The target was an ANTAR domain-containing protein from Bacillota.

Target sequence: METALIVSSTDAGIKALFGLLKDLHLSDVQFAMNSGEARRRLAGQSYDLAVINTPLRDEFGNDLACRIAETTLAGVVLLVKAEHAAQIDAKVQPSGVFVLEKPVSRSMFQYTVRMMDAMEHRLRLLKRENKRLQGKIEEIRLVDRAKLVLMECLKMSEESAHYYIEHQAMNMRCTKTEIAQSVIRTYKN

Starting minibinder: MSRRDRRRMDRAFSELLREFYESGIPFSIDQFEEALIDRVGDEELAREYMDMAGDRLEDFQDRN

Backbone model:
Amino acid sequence: METALIVSSTDAGIKALFGLLKDLHLSDVQFAMNSGEARRRLAGQSYDLAVINTPLRDEFGNDLACRIAETTLAGVVLLVKAEHAAQIDAKVQPSGVFVLEKPVSRSMFQYTVRMMDAMEHRLRLLKRENKRLQGKIEEIRLVDRAKLVLMECLKMSEESAHYYIEHQAMNMRCTKTEIAQSVIRTYKN
Amino acid sequence: MSRRDRRRMDRAFSELLREFYESGIPFSIDQFEEALIDRVGDEELAREYMDMAGDRLEDFQDRN
Repeated sequence: METALIVSSTDAGIKALFGLLKDLHLSDVQFAMNSGEARRRLAGQSYDLAVINTPLRDEFGNDLACRIAETTLAGVVLLVKAEHAAQIDAKVQPSGVFVLEKPVSRSMFQYTVRMMDAMEHRLRLLKRENKRLQGKIEEIRLVDRAKLVLMECLKMSEESAHYYIEHQAMNMRCTKTEIAQSVIRTYKN
Repeated sequence: MSRRDRRRMDRAFSELLREFYESGIPFSIDQFEEALIDRVGDEELAREYMDMAGDRLEDFQDRN
């Protein structure tokens, strides 16, 4: 966790939140005083953490929090007065926004962010594995198409078409996807 | 410190204190003083005021 965005309607709120974040030793902390400015900051760079102190001047802040959680990898903390916390939590929890009641204790804030950081690392690993598996599924589909082309056009058995693709990938130091694409281009055109 | 300067600082102090407490986030005396300096644009005046008023801020923080 290296970058954070602070969103708070007053300079006092920004300074206080910056003080809470100091113990995290972040390399870059940016701030915004309303949701419009926050959205502009988000368009310009990514963040590991977003902390939103409600209410903001141009909106309450729960919609901004949900948007960040749904469209970025940032952990999102939404600070809400106790009287609103249960209602807001019910609305934003499905988006993965973490609600903290004001007044905020230093220890609760620090613990929450440390836990979010640890979970973020786990989620990044799962996302990489998911992308790898999706790539493998697409490779299987493409290789199966190429096998059918070889069987139809060159009268190969399924076993021979399978061996051909694997052998060519090894010999040419290419992926099976690359070989399958070449087969499809060569014989179905 | 002039009477006019004292009234100016009293107003800025009260406004800023309300803003920090309404934020709902813990803050230090150093953070408050820095914000007061920024609010009034006069570091020497703000530090002089805080020397007189700092005990009130500490007492108030201890209750909250």

All structures and effects on binding were computed predictions, not measurements.

The first design carried E19G/E22V/I25V/F27L. Binder I25 had packed against target A16, L17, L20 and L79, while E19, E22 and F27 only grazed the target. Modelled in complex, the variant was seemingly a weaker binder and was set aside. It had no reliable pose; shortening I25 may have loosened its hydrophobic contacts, but no change was isolated.

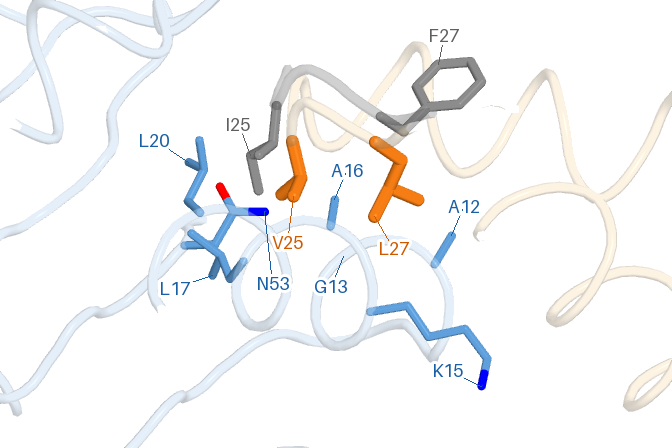
I25V/F27L laid onto the earlier pose near target A16, L17 and L20, with old side chains gray, new ones orange and target residues blue. Here and below, any dashes link polar atoms that lie close in one sampled model; some don't hold up in repeat predictions, and the text doesn't count them.

A35V enlarged an alanine in the binder's second helix that rested on target K15. Predicted affinity improved greatly, and this became the working design. V35 reached both D11 and K15 of the target, and binder F20 and Q31 now packed on K15 too, although D38 lost its salt bridge there. The added methyl groups probably filled space beside the lysine's aliphatic stem.

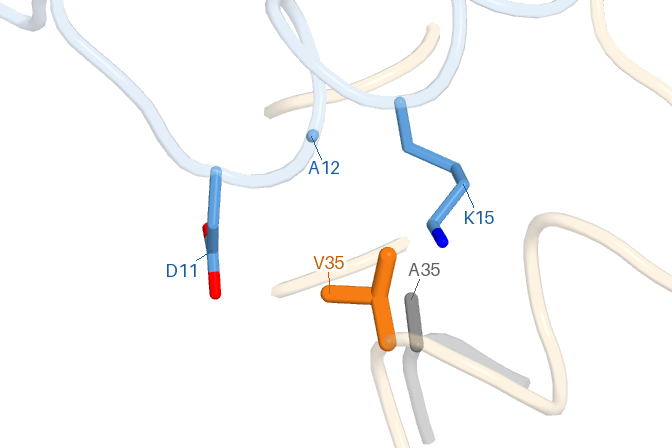
A35V with target D11, A12 and K15.

L16M/F20W altered the first helix, where L16 brushed target A12 and F20 lay against A12, K15 and A16. Compared with the working design, this binder showed a large predicted loss of affinity. No dependable pose emerged, perhaps because the indole was too bulky for that helix face.

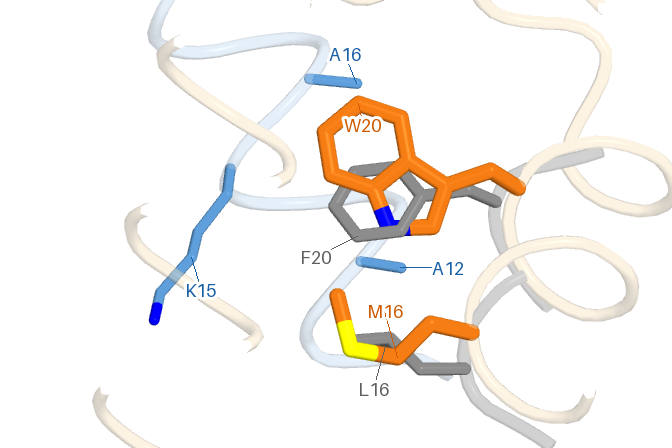
L16M/F20W with target A12, K15 and A16.

F20Y/S23E/G24Q/E34D combined another ring substitution with three polar changes. Binder S23 had made backbone hydrogen bonds to target N53 and K102, G24 had paired with the V104 backbone, and E34 had formed a salt bridge with K15. The modelled complex appeared less stable than the working design. E23 and Q24 added contacts around target K102, but Y20 packed only on A12 and the shorter D34 lost the salt bridge. The losses may have outweighed the gains.

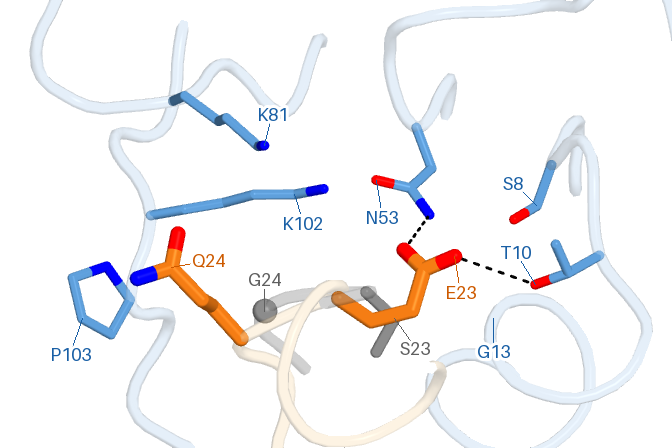
S23E/G24Q with target T10, N53, K102 and P103.

L16A/E19A/F20Y/E34Y trimmed L16, removed E19 from beside the like-charged target D11, and replaced F20 and E34, both partners of target K15. The modelled variant was seemingly a much weaker binder. It found no convincing placement, so any relief of charge repulsion apparently failed to offset the other changes.

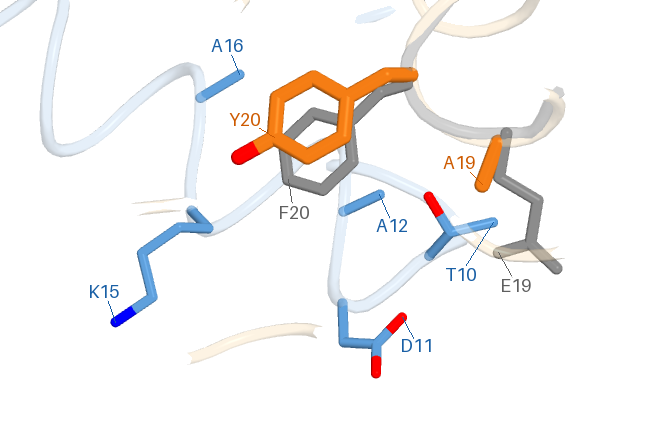
E19A/F20Y laid onto the earlier pose near target D11, A12 and K15.

L16F/F20L/E22H/R39L replaced the F20 ring, the lightly touching L16 and E22, and R39, which formed a salt bridge with target D11. Predicted affinity was severely compromised, and the pose was uncertain. Losing either the ring or the charge pair could have contributed.

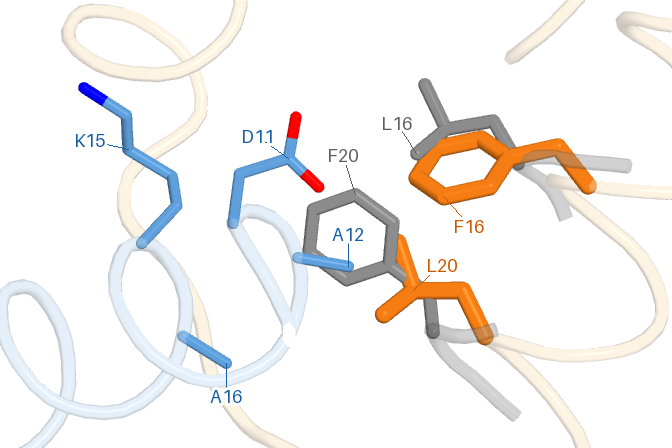
L16F/F20L laid onto the earlier pose near target A12, K15 and A16.

F20L/E22F/S23G/P26S changed F20 and E22 again, along with the hydrogen-bonding S23 and P26, which packed on target L20. Against the working design, this binder showed a steep predicted loss of affinity. No pose was trustworthy. Introducing glycine and removing proline both add flexibility, which may have unsettled the binding loop.

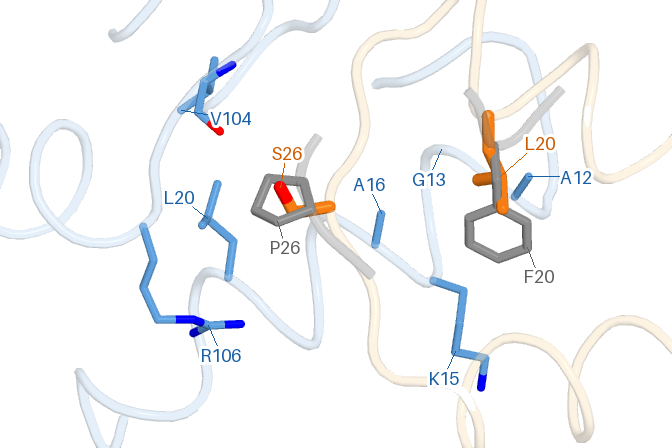
F20L/P26S laid onto the earlier pose near target A16, L20 and V104.

R7A removed a first-helix arginine with no steady target contact. The modelled complex appeared about as stable as the working design, which was retained. A7 made no contact either, suggesting that the position mattered little to the interface.

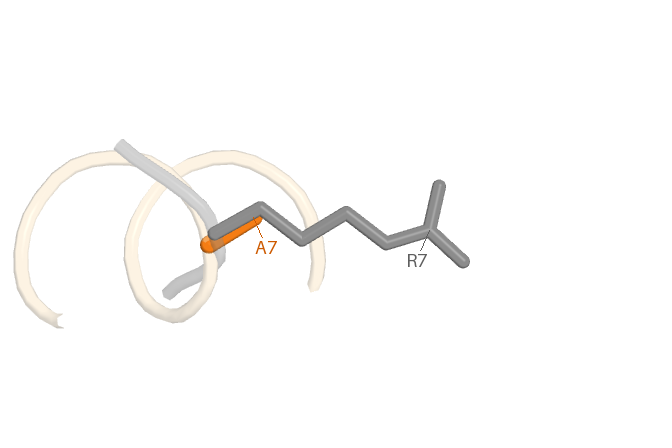
R7A, with no target residue close enough to draw.

F27Y added a hydroxyl to a loop residue that skimmed target A16. Modelled with the target, the variant was seemingly no different as a binder and was not kept. Y27 touched A16 just as lightly, and its hydroxyl apparently found no partner.

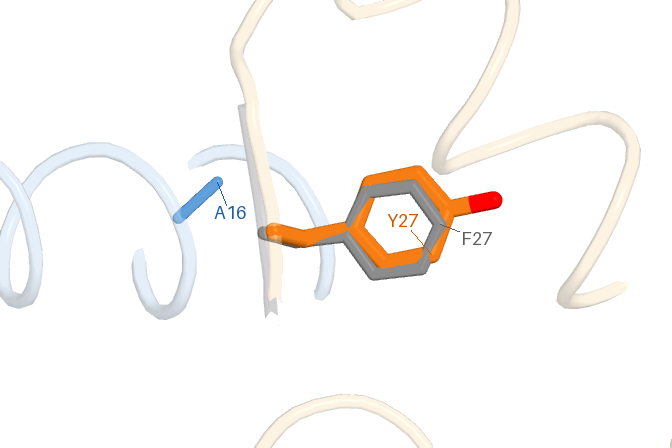
F27Y with target A16.

F20W alone enlarged the ring lying on target A12, K15 and A16. Predicted affinity fell sharply. The model again lacked a reliable pose, showing that tryptophan could do this without L16M. The small alanines probably let the target helix approach too closely to accommodate it.

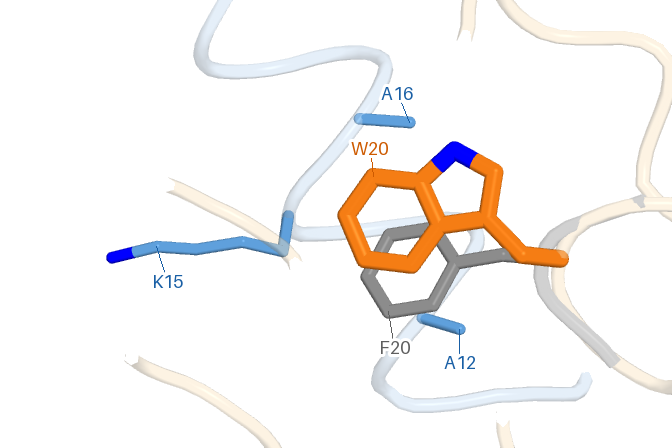
F20W with target A12, K15 and A16.

F20I put a branched aliphatic side chain on the same patch. Relative to the working design, the binder showed a large predicted loss of affinity, with no credible pose. Hydrophobicity alone was evidently insufficient; the size and flat shape of phenylalanine likely mattered.

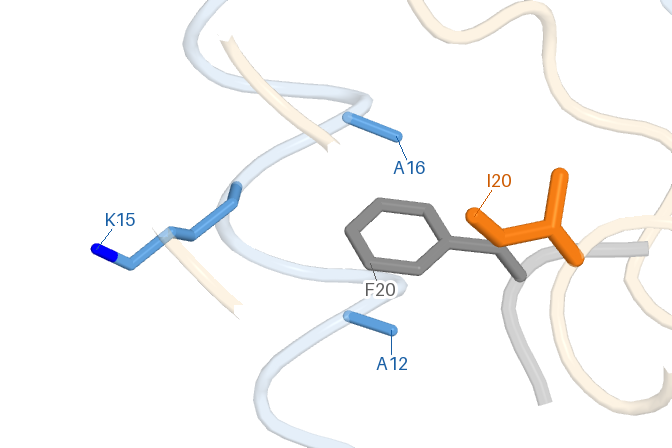
F20I with target A12, K15 and A16.

S23E/G24Q revisited the two small residues making backbone hydrogen bonds to target N53, K102 and V104. The modelled complex appeared more stable, and this became the working design. E23 hydrogen-bonded to target T10 and N53, packed on G13, and added a salt bridge to its backbone bond with K102. Q24 packed on K102 and P103 while keeping the V104 bond. These additions probably outweighed F20's lost contacts with K15 and A16. The pair's earlier setback thus pointed to F20Y, E34D or both.

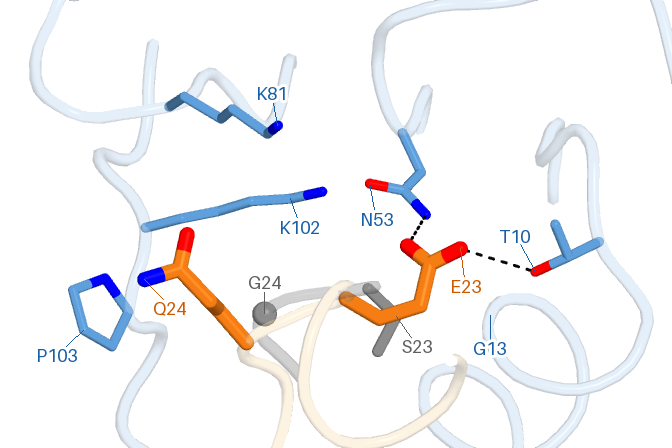
S23E/G24Q with target T10, G13, N53, K102 and P103.

E23F/Q24A/I25T/R39Q replaced that new pair, the hydrophobic I25 and the arginine paired with target D11. The modelled variant was seemingly a far weaker binder. Its placement was unresolved, plausibly because it gave up both charge pairs and put a polar group against a nonpolar patch.

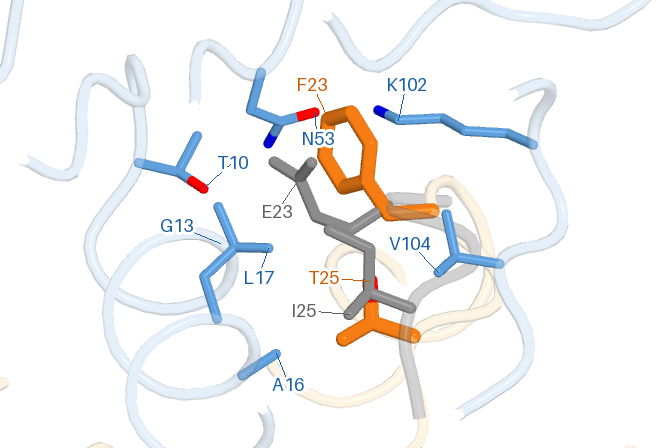
E23F/I25T laid onto the earlier pose near target L17, N53 and K102.

I25V/F27W/Q31V/R39E shortened I25, enlarged the peripheral F27, reversed the charge facing target D11, and replaced Q31, which hydrogen-bonded to the K15 backbone. Predicted affinity was badly compromised. V25 packed only on target L17, W27 still merely grazed A16, V31 lost the hydrogen bond, and E39 made no steady contact. The salt bridges of binder E23 and E34 also vanished, so the damage was probably shared.

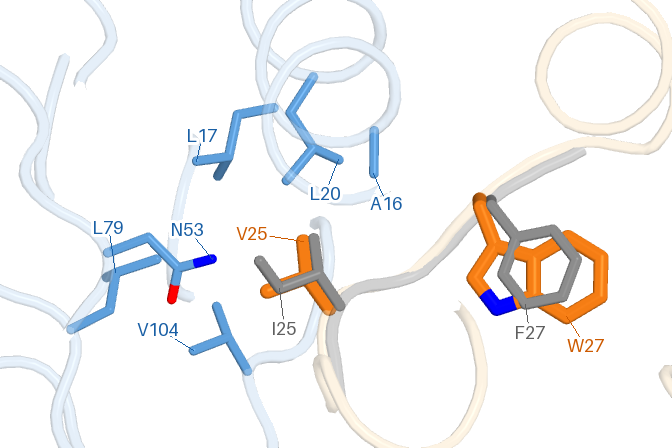
I25V/F27W with target A16, L17, L20 and L79.

Q24N/Q31L changed two glutamines, one lying on target K102 and P103, the other packed and hydrogen-bonded to K15. Compared with the working design, the binder showed a large predicted loss of affinity and no reliable pose. Asparagine has less reach and leucine cannot form a side-chain hydrogen bond, but the effects could not be separated.

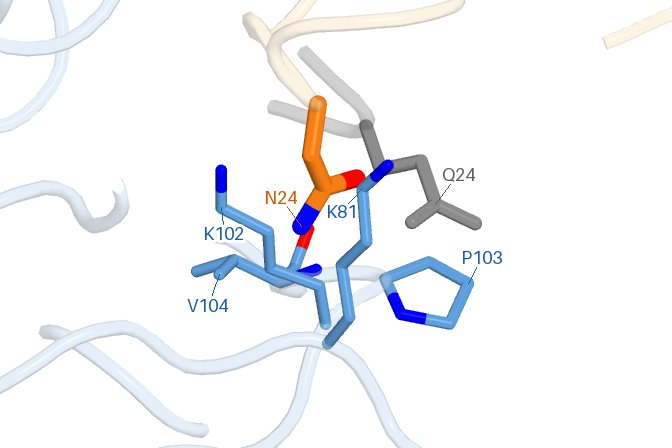
Q24N laid onto the earlier pose near target K102, P103 and V104.

S28T/Q31E/G54R/E58R changed Q31, the partner of target K15, and three residues without steady target contacts. The modelled complex appeared more stable, and all four changes entered the working design. T28 brushed target R106, on which binder P26 now packed. E31 still lay on K15 without the hydrogen bond, while R54 and R58 stayed clear of the target. The contacts did not readily explain the gain; a charge complementing K15 or a steadier third helix might have helped.

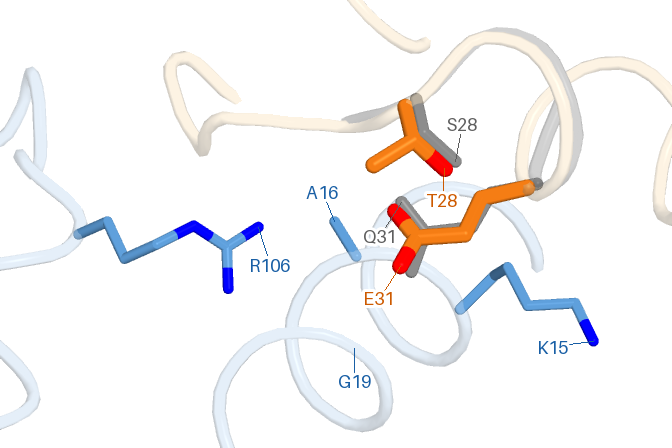
S28T/Q31E with target K15 and R106.

R18Q/F60W changed two helical positions that had no steady contact with the target. The modelled variant was seemingly no different as a binder and was not adopted. Neither new residue engaged the target. Binder R39 lost its salt bridge and E19 its like-charge contact, both with target D11, and these effects may have cancelled.

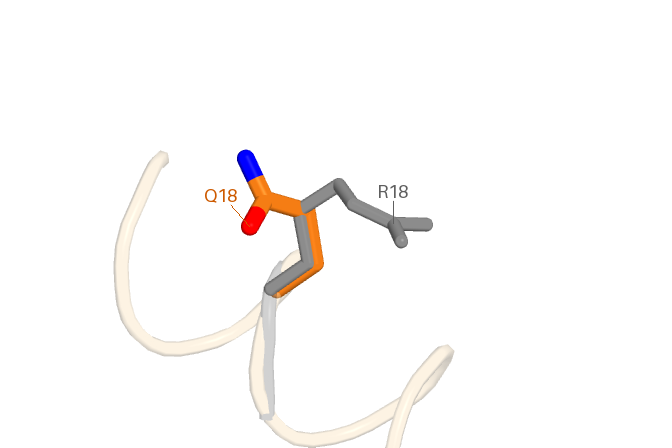
R18Q, with no target residue close enough to draw.

F20M/T28D/E31R/V35Y replaced F20 on target A12, T28 near R106, E31 on K15, and V35 on D11 and K15. Predicted affinity was compromised. M20 packed on A12 and A16, D28 formed a salt bridge with R106, and Y35 hydrogen-bonded to the K15 backbone. However, R31 sat beside the like-charged target K22, and binder E34 and R39 lost their salt bridges, which likely cost more than was gained.

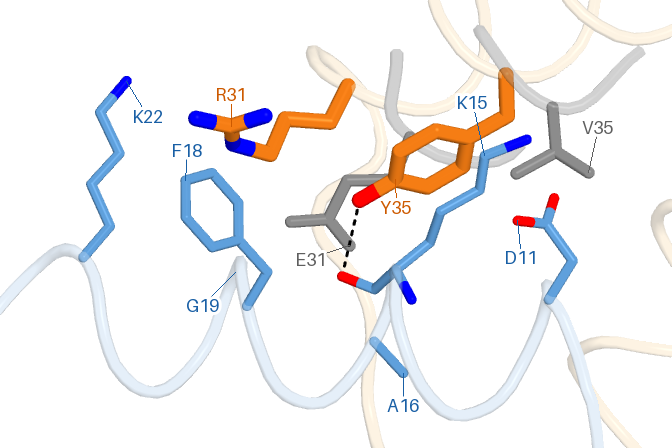
E31R/V35Y with target D11, K15 and K22.

The best design overall carried S23E/G24Q/S28T/Q31E/A35V/G54R/E58R. It had a confidently modelled interface and was predicted to bind far better than the start.

Its sequence: MSRRDRRRMDRAFSELLREFYEEQIPFTIDEFEEVLIDRVGDEELAREYMDMARDRLRDFQDRN

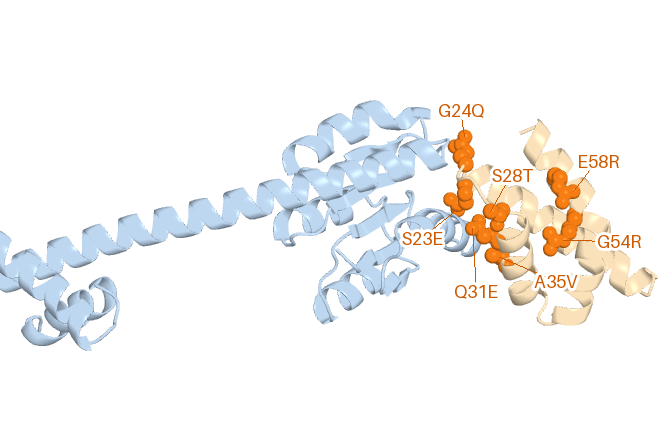
The whole final complex, with the target pale blue, the binder pale orange and side chains that differ from the start as orange spheres.

The predictions favored a binder that gripped both the target helix around A12 and K15 and the loop from K102 to V104. On the helix, they favored phenylalanine at binder position 20 and a compact hydrophobe, valine, at 35, with E31 and E34 beside target K15 and R39 paired with D11. Toward the loop, they favored a long acidic side chain at 23 and glutamine at 24, followed by I25 against target A16, L17 and L79, and P26 against V104 and R106.

The clearest changes to avoid were tryptophan and isoleucine at position 20. Shortening I25, removing R39 or placing a positive charge at 31 also accompanied weaker predicted binding, though only in combination with other changes. Binder positions 7, 18, 27 and 60 tolerated the conservative or non-contacting changes R7A, R18Q, F27Y and F60W without predicted benefit.